Client: The target is a MADF domain-containing protein from Obtectomera.

Target sequence: MACSKEKEVLFNVLDLYRDMPYLWLKSHKDYSNQPLRTEGFRVLLEIYKTFDEKATVKTIKNKLMNMRTNANARFANELAAVFSRV

Starting minibinder: SKKEKYKLKLDLTITITDEDGKKATVKGSYELDDVEIDDELIEIVKEIVQFDLFLLPFKNPITPKKIVIELTFSLEDEKGKYSFKVKGLKIVIE

Folding the sequences together gives this model.
């Protein structure tokens, strides 16, 4: 039950996160724009706090990083095969 | 080396199909400035694909039998005077 609620809240977080490529796309011109990054994570945090009231910016940053690391590992071999042919 | 810089516009669709034919889809549109046409472009595309694959379980949690990744991108110079479009790249993972 708690995992289901967290997943629903994360769905909303992820919708917005995608529209903030400066938070996740290293090639984005604003990837190092700290004011923009701070505001972006603050917005994501406010959504995530509806699940975990004690969450901080560090909480949501670590959560997103861990989720991405796990997903990248899951598809690593398939993507390496596809992109290594070039 | 002489490297011109472009605005990259990339559209992506990832479709997962399970053994029963049930589908889940994620779509993305991305725009980046100051992109060079070299190995950096390949890494940018890979990073975007990885991000959209990361999002996929939150649309429909299905067990993938087939994954189809369709990409369309275009590159446009600073002033939009010269542009070219790369037709869709289709990647199939089974």
């Amino acid at each position: 039950m708690a995992c289901s609620k967290e997943k629903e809240v994360l769905f909303n977080v992820l919708d917005l996160y995608r529209d903030m490529p400066y938070l996740w796309l290293k090639s984005h011109k604003d990837y190092s724009n700290q004011p923009l990054r701070t505001e972006g994570f603050r917005v994501l945090l406010e959504i995530y706090k509806t699940f975990d009231e004690k969450a901080t910016v560090k909480t949501i940053k670590n959560k997103l990083m861990n989720m991405r690391t796990n997903a990248n590992a899951r598809f690593a071999n398939e993507l390496a095969a596809v992109f290594s042919r070039v | 080396s002489k490297k011109e810089k472009y605005k990259l516009k990339l559209d992506l669709t990832i479709t997962i199909t399970d053994e029963d034919g049930k589908k889940a889809t994620v779509k993305g549109s991305y725009e980046l400035d100051d992109v060079e046409i070299d190995d950096e472009l390949i890494e940018i595309v890979k990073e975007i694909v990885q991000f959209d694959l990361f999002l996929l379980p939150f649309k429909n949690p299905i067990t993938p039998k087939k994954i189809v990744i369709e990409l369309t991108f275009s590159l446009e110079d600073e002033k939009g005077k010269y542009s070219f479009k790369v037709k869709g790249l289709k990647i199939v993972i089974e």

Consultant: Every structure and outcome here is a computed prediction, and no affinity has been measured.

Client: What do the binder mutations F51L and D52N do in the first round?

Consultant: They are predicted to destabilize the complex, so the parent sequence stays. Both lie in the binder's helix. L51 keeps phenylalanine's contacts with target Y17, R18 and W24, and N52 only grazes R18. Binder F54 loses target Y17, but the contacts offer no clear explanation.

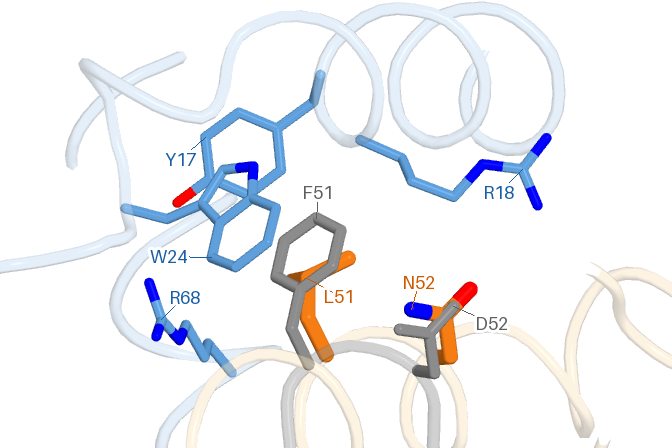
F51L and D52N near target Y17, R18, W24 and R68, with old side chains gray, new ones orange and target residues blue. The close-ups each come from a single predicted structure, whose polar contacts are dashed; the text goes by what most predictions agree on, which may be fewer bonds.

Client: What about Y30Q, V49A and F51L?

Consultant: These are predicted to destabilize the complex severely and are dropped. No reliable bound arrangement emerges. In the parent sequence, Y30 on the second strand meets target W24 and helical V49 meets target F83, so shrinking several hydrophobic side chains together may remove too much surface.

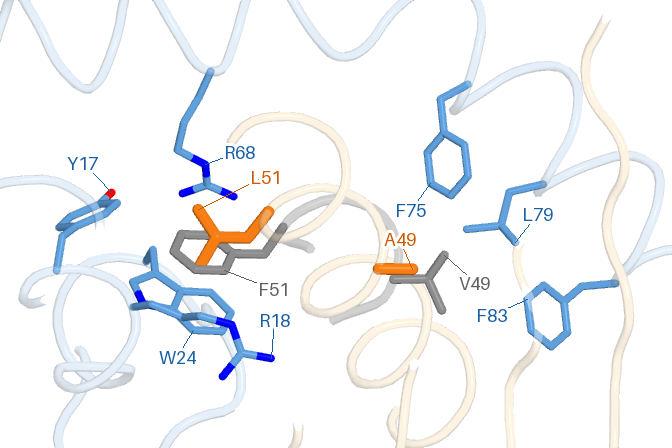
F51L and V49A with target Y17, R18, W24, R68, F75, L79 and F83.

Client: And V45I, Q50L and P57A, all in the helix?

Consultant: This trio is predicted to stabilize the complex and becomes the parent sequence. I45 still meets target F83. Where Q50 touched target L79, leucine also reaches N72 and F75, and A57 settles against F75. Better nonpolar coverage and the removal of a helical proline could both help.

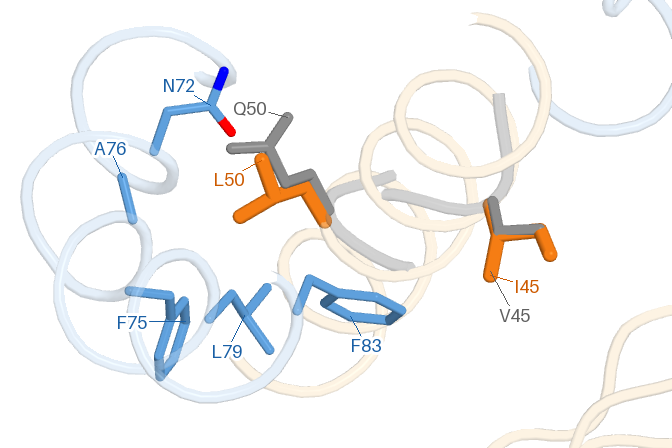
Q50L and V45I with target N72, F75, A76, L79 and F83.

Client: How do L50W and F51Q fare?

Consultant: The pair is predicted to destabilize the complex and is discarded. W50 hydrogen-bonds to target N72 but leaves F75, while Q51 hydrogen-bonds to target R68 but leaves R18. Binder I42 and I45 also lose target F83. The new bonds apparently cannot repay the lost packing.

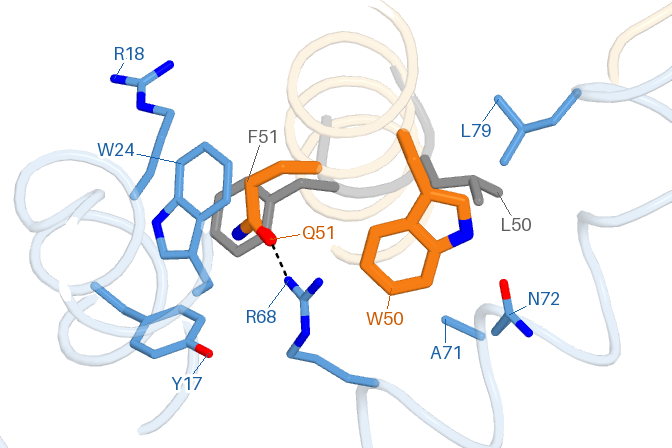
L50W and F51Q with target Y17, R18, W24, R68, A71, N72 and L79.

Client: What follows from D33W, E40S and I69L?

Consultant: Predicted stability is about the same, and the parent sequence stands. On the second strand, W33 gives up aspartate's salt bridge with target K29, suggesting that it is dispensable. Helical S40 loses a faint touch on target S27, and L69, on the third strand, remains marginal.

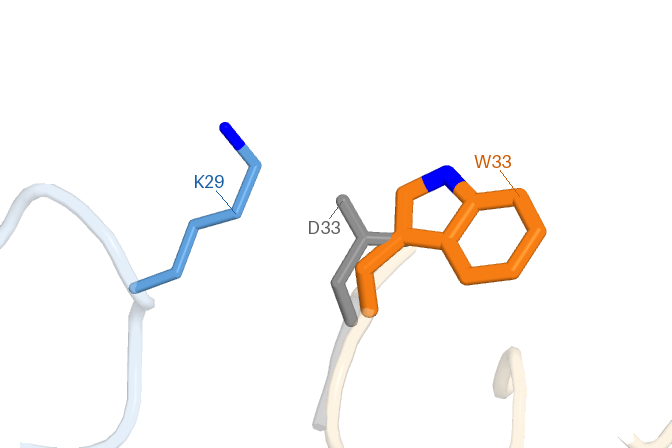
D33W beside target K29.

Client: Take G28M, F51V and L55E.

Consultant: The predicted destabilization is large, so none is kept. On the second strand, M28 presses against target R18, while binder K27 loses its backbone hydrogen bond there. V51 no longer reaches target Y17 or R68. In the helix, E55 forms a salt bridge with R18 but brings its charge near target D15 and greasy L14, probably a poor replacement for leucine.

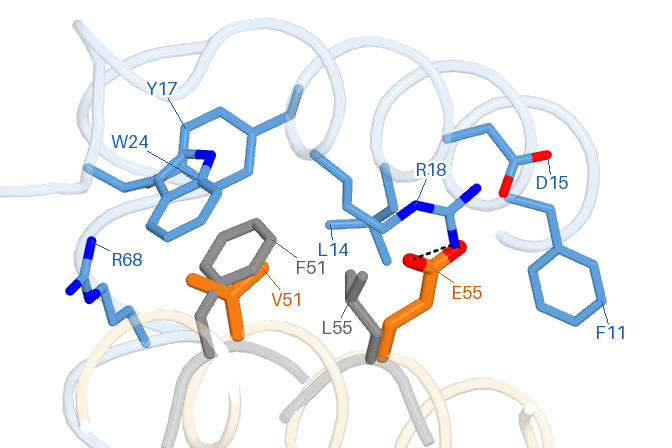
F51V and L55E with target F11, L14, D15, Y17, R18, W24 and R68.

Client: What of K27E, D52Q and L53W?

Consultant: They leave predicted stability essentially unchanged and are not adopted. E27 and Q52 surrender a backbone hydrogen bond and a salt bridge to target R18. Helical W53 keeps target F75 and trades L79 for A71, hydrogen-bonding to its backbone. Gains and losses may cancel.

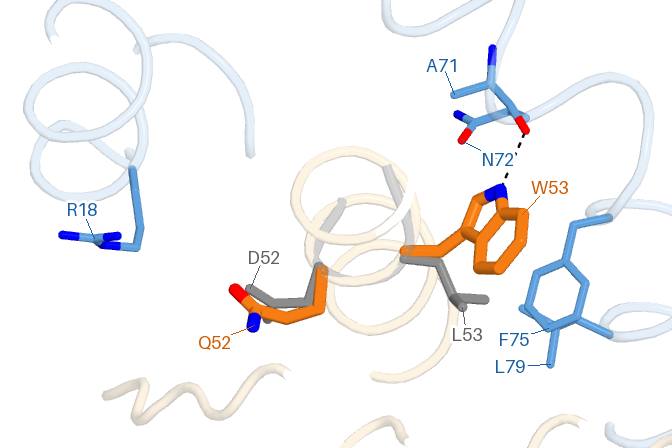
L53W and D52Q with target R18, A71, N72, F75 and L79.

Client: And E47M, F58Y and I91F?

Consultant: Together they are predicted to destabilize the complex greatly, and they are set aside. In the helix, M47 abandons target L25 and a hydrogen bond to the K26 backbone for R68. Y58 keeps phenylalanine's contacts and adds a hydrogen bond to the target K7 backbone. F91, on the fourth strand, loses target F83. Binder I48 also leaves L25, so a loosened hold on that target loop may contribute.

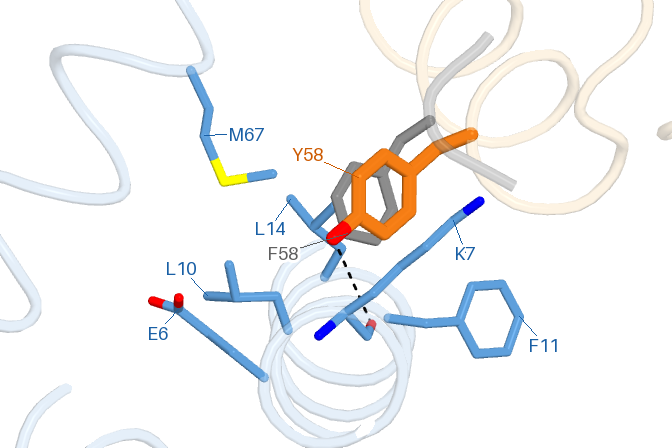
F58Y with target E6, K7, L10, F11, L14 and M67.

Client: What happens with L32F, D52E and A57L?

Consultant: Little changes in predicted stability, so the parent sequence remains. F32, on the second strand, only brushes target L25, where leucine lay against L25 and S27. E52 preserves the salt bridge to target R18, and L57 still meets target F75. Extra bulk brings no evident benefit.

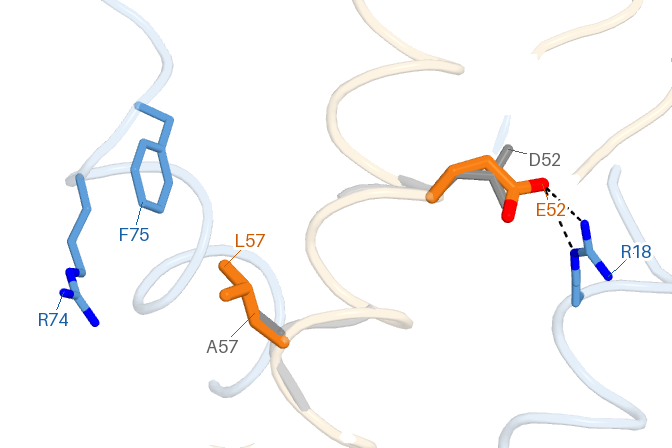
A57L and D52E with target R18, R74 and F75.

Client: How about K46R, F51L and P64I?

Consultant: The round is predicted to stabilize the complex, and all three enter the parent sequence. Helical R46 keeps target F83, and I64, in a loop, keeps target F75. L51 retains target Y17, R18 and W24, though not R68. Binder I44 gains target L25 and binder V49 gains F83, hinting at a better-seated helix. F51L also appeared in unfavorable rounds, so its own effect is unresolved.

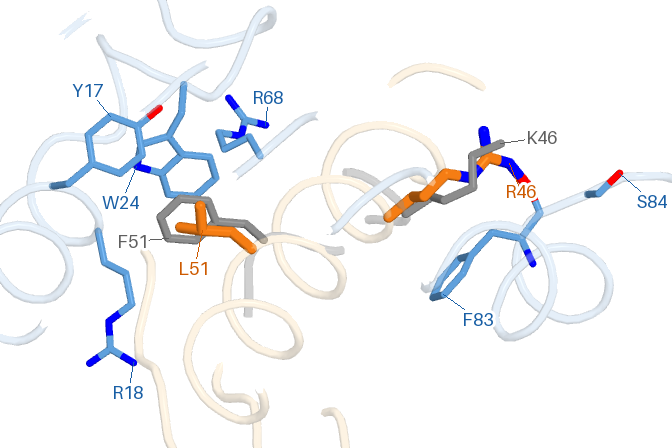
F51L and K46R with target Y17, R18, W24, R68, F83 and S84.

Client: What do R46L, L55W and F58W bring?

Consultant: They are predicted to destabilize the complex and go no further. L46 adds target L79 and A80, W55 hydrogen-bonds to target D15, and W58 keeps phenylalanine's partners. However, binder I42 loses target F83 and binder I44 loses target L25. The bulky tryptophans may displace the helix.

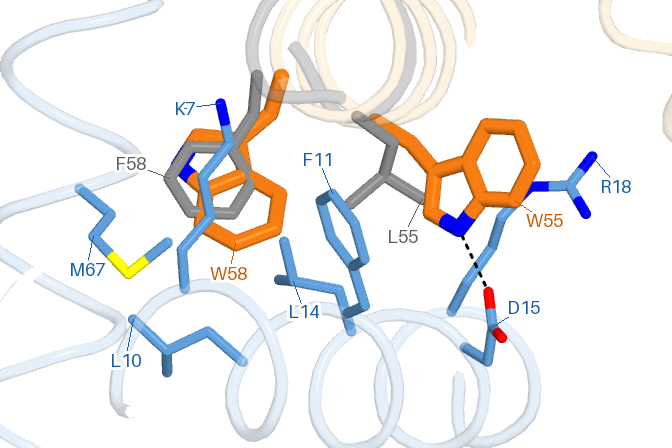
F58W and L55W with target K7, L10, F11, L14, D15, R18 and M67.

Client: And D52N with L55V?

Consultant: This pair is predicted to stabilize the complex and is carried forward. N52 swaps the salt bridge to target R18 for a hydrogen bond, and V55 holds target L14 and R18 with less bulk. Binder Y30 gains target P21 and a hydrogen bond to the R18 backbone. Perhaps valine lets the strand approach, though neither mutation is tested alone.

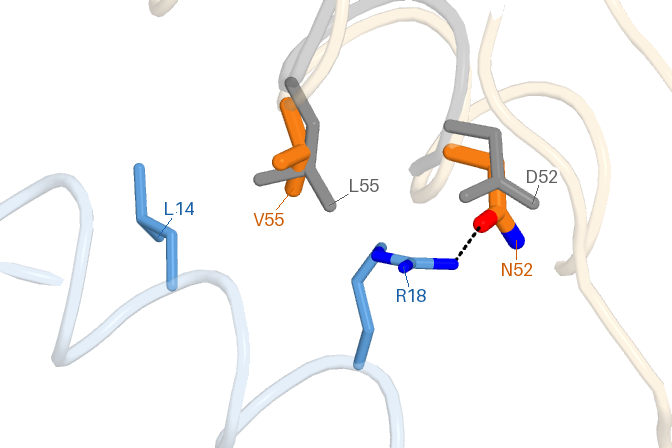
L55V and D52N with target L14 and R18.

Client: What about D20E, I42M and I93V?

Consultant: The prediction is neutral, and the parent sequence stays. Loop position 20 has no lasting target contact either way, and M42 keeps target F83. On the fourth strand, the shorter V93 holds target E78 but loses V82.

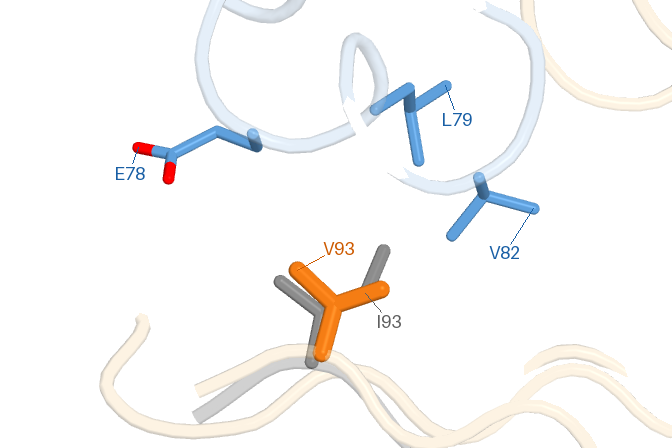
I93V with target E78, L79 and V82.

Client: Suppose I93V comes with G28A and D33E?

Consultant: Predicted stability holds level, so nothing is adopted. A28, like glycine, skims target R18, and V93 again loses target V82. E33 touches target K29 without the salt bridge, further suggesting that this charge pairing matters little.

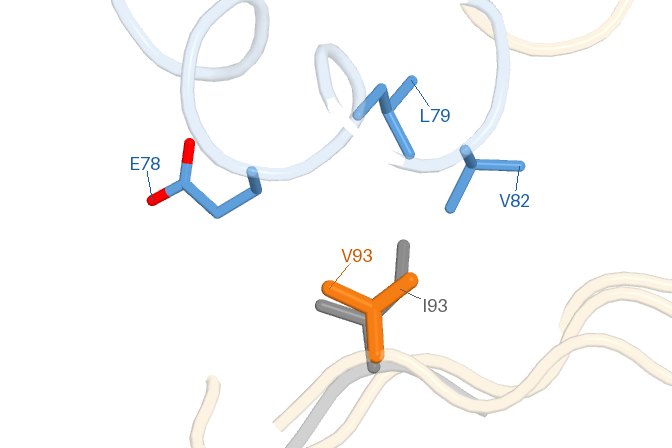
I93V beside target E78, L79 and V82.

Client: And D33E with I45R and E47W?

Consultant: These are predicted to destabilize the complex sharply and are rejected. R45 still meets target F83, W47 adds target N72 to L25, and binder F54 loses target L14. D33E was tolerated in the previous round, so suspicion falls on the charge beside F83 or the bulk at 47.

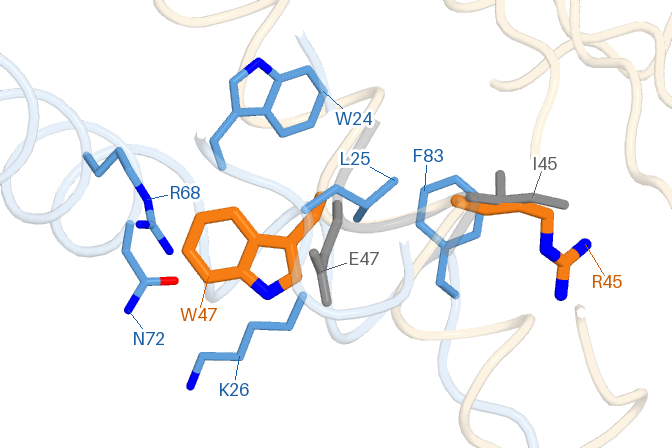
E47W and I45R with target W24, L25, K26, R68, N72 and F83.

Client: How do K85E and I93V compare?

Consultant: They roughly match the parent sequence in predicted stability and do not replace it. Position 85, on the fourth strand, stays clear of the target with either charge, while V93 keeps only target E78.

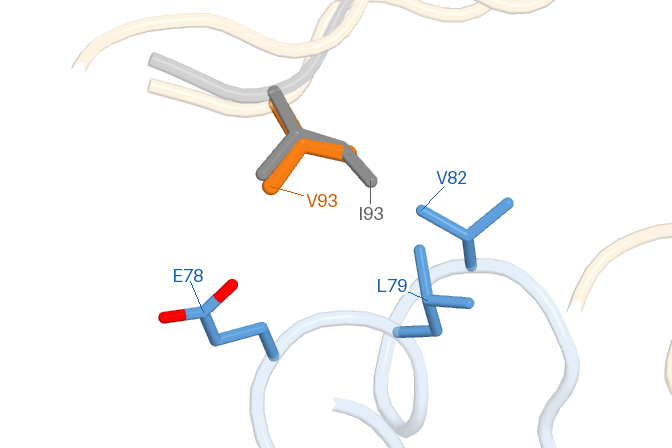
I93V near target E78, L79 and V82.

Client: What of I91L and I93V?

Consultant: No appreciable shift is predicted, and neither is kept. L91 preserves contact with target V82 and F83, and V93 this time retains both E78 and V82. This strand seems to accept similar aliphatic side chains.

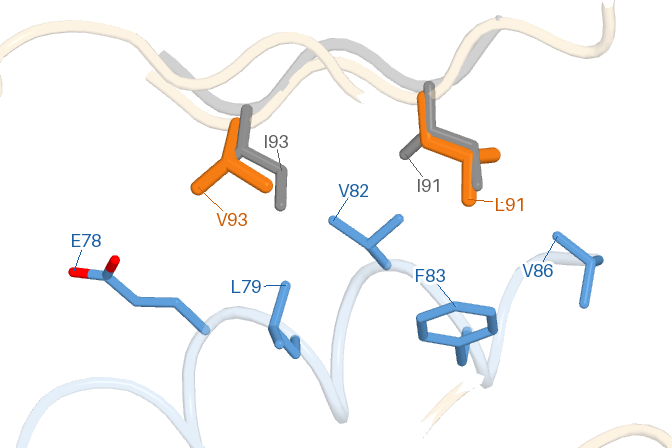
I93V and I91L with target E78, L79, V82, F83 and V86.

Client: And G28A with I93V alone?

Consultant: The complex is predicted to be about as stable, so the parent sequence stands. A28 hardly reaches target R18. V93 loses target V82 and binder V49 loses target L79, at no evident cost.

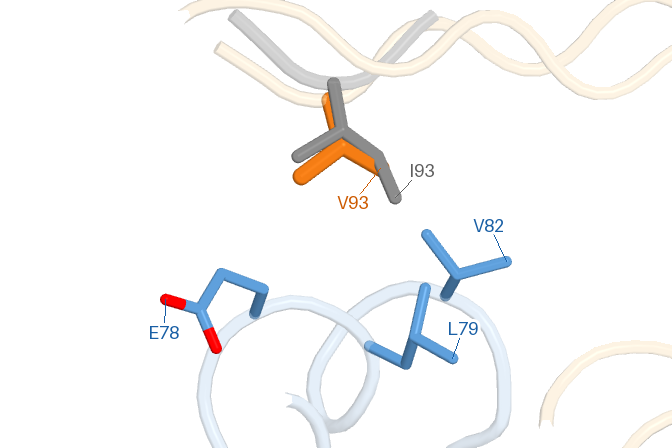
I93V alongside target E78, L79 and V82.

Client: What do T25S and G28A do?

Consultant: Their predicted effect is negligible, and they are left out. On the second strand, position 25 stays away from the target and A28 only grazes target R18. Binder E47 gains a salt bridge to target R68 without apparent benefit.

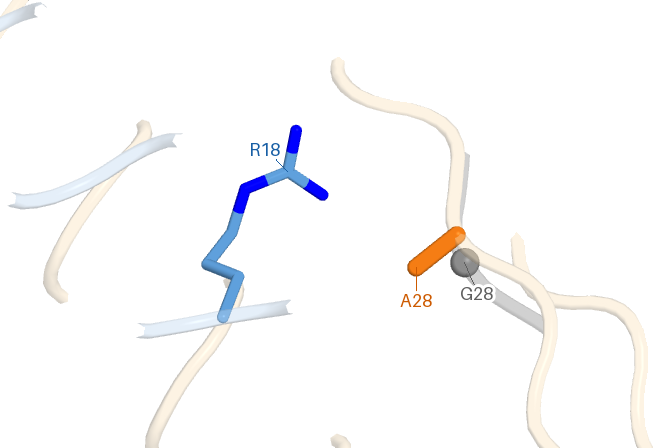
G28A beside target R18.

Client: Which design is best overall?

Consultant: The parent sequence carrying V45I, K46R, Q50L, F51L, D52N, L55V, P57A and P64I. It is predicted to form a far more stable complex than the starting design, with a confidently modelled interface.

Final sequence: SKKEKYKLKLDLTITITDEDGKKATVKGSYELDDVEIDDELIEIIREIVLLNLFVLAFKNPITIKKIVIELTFSLEDEKGKYSFKVKGLKIVIE

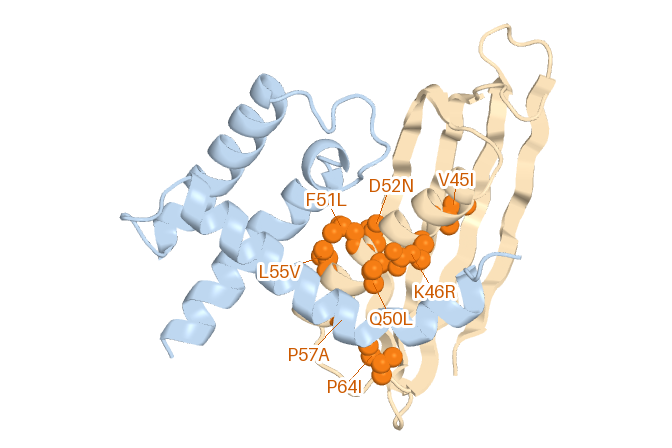
The final complex, with the target pale blue, the binder pale orange and side chains that differ from the start as orange spheres.

Client: What does this target want from a binder?

Consultant: The predictions favor a helix with moderately sized hydrophobic side chains. Binder I45, V49, L50, L53 and A57 cover target F75, L79 and F83, supported by I64 and I91. Binder L51, F54, V55 and F58 cover the surface around target F11, L14, Y17, W24 and M67. Binder E47 and I48 hold target L25, while Y30 and N52 offer hydrogen bonds to target R18.

Because mutations come in groups, the warnings are inferences. The predictions disfavor new charges at binder positions 45 and 55, glutamine or valine at 51, tryptophan at 47, 50, 55 or 58, and trimming Y30 and V49 together. Added hydrogen bonds or salt bridges do not appear to make up for disturbed hydrophobic packing.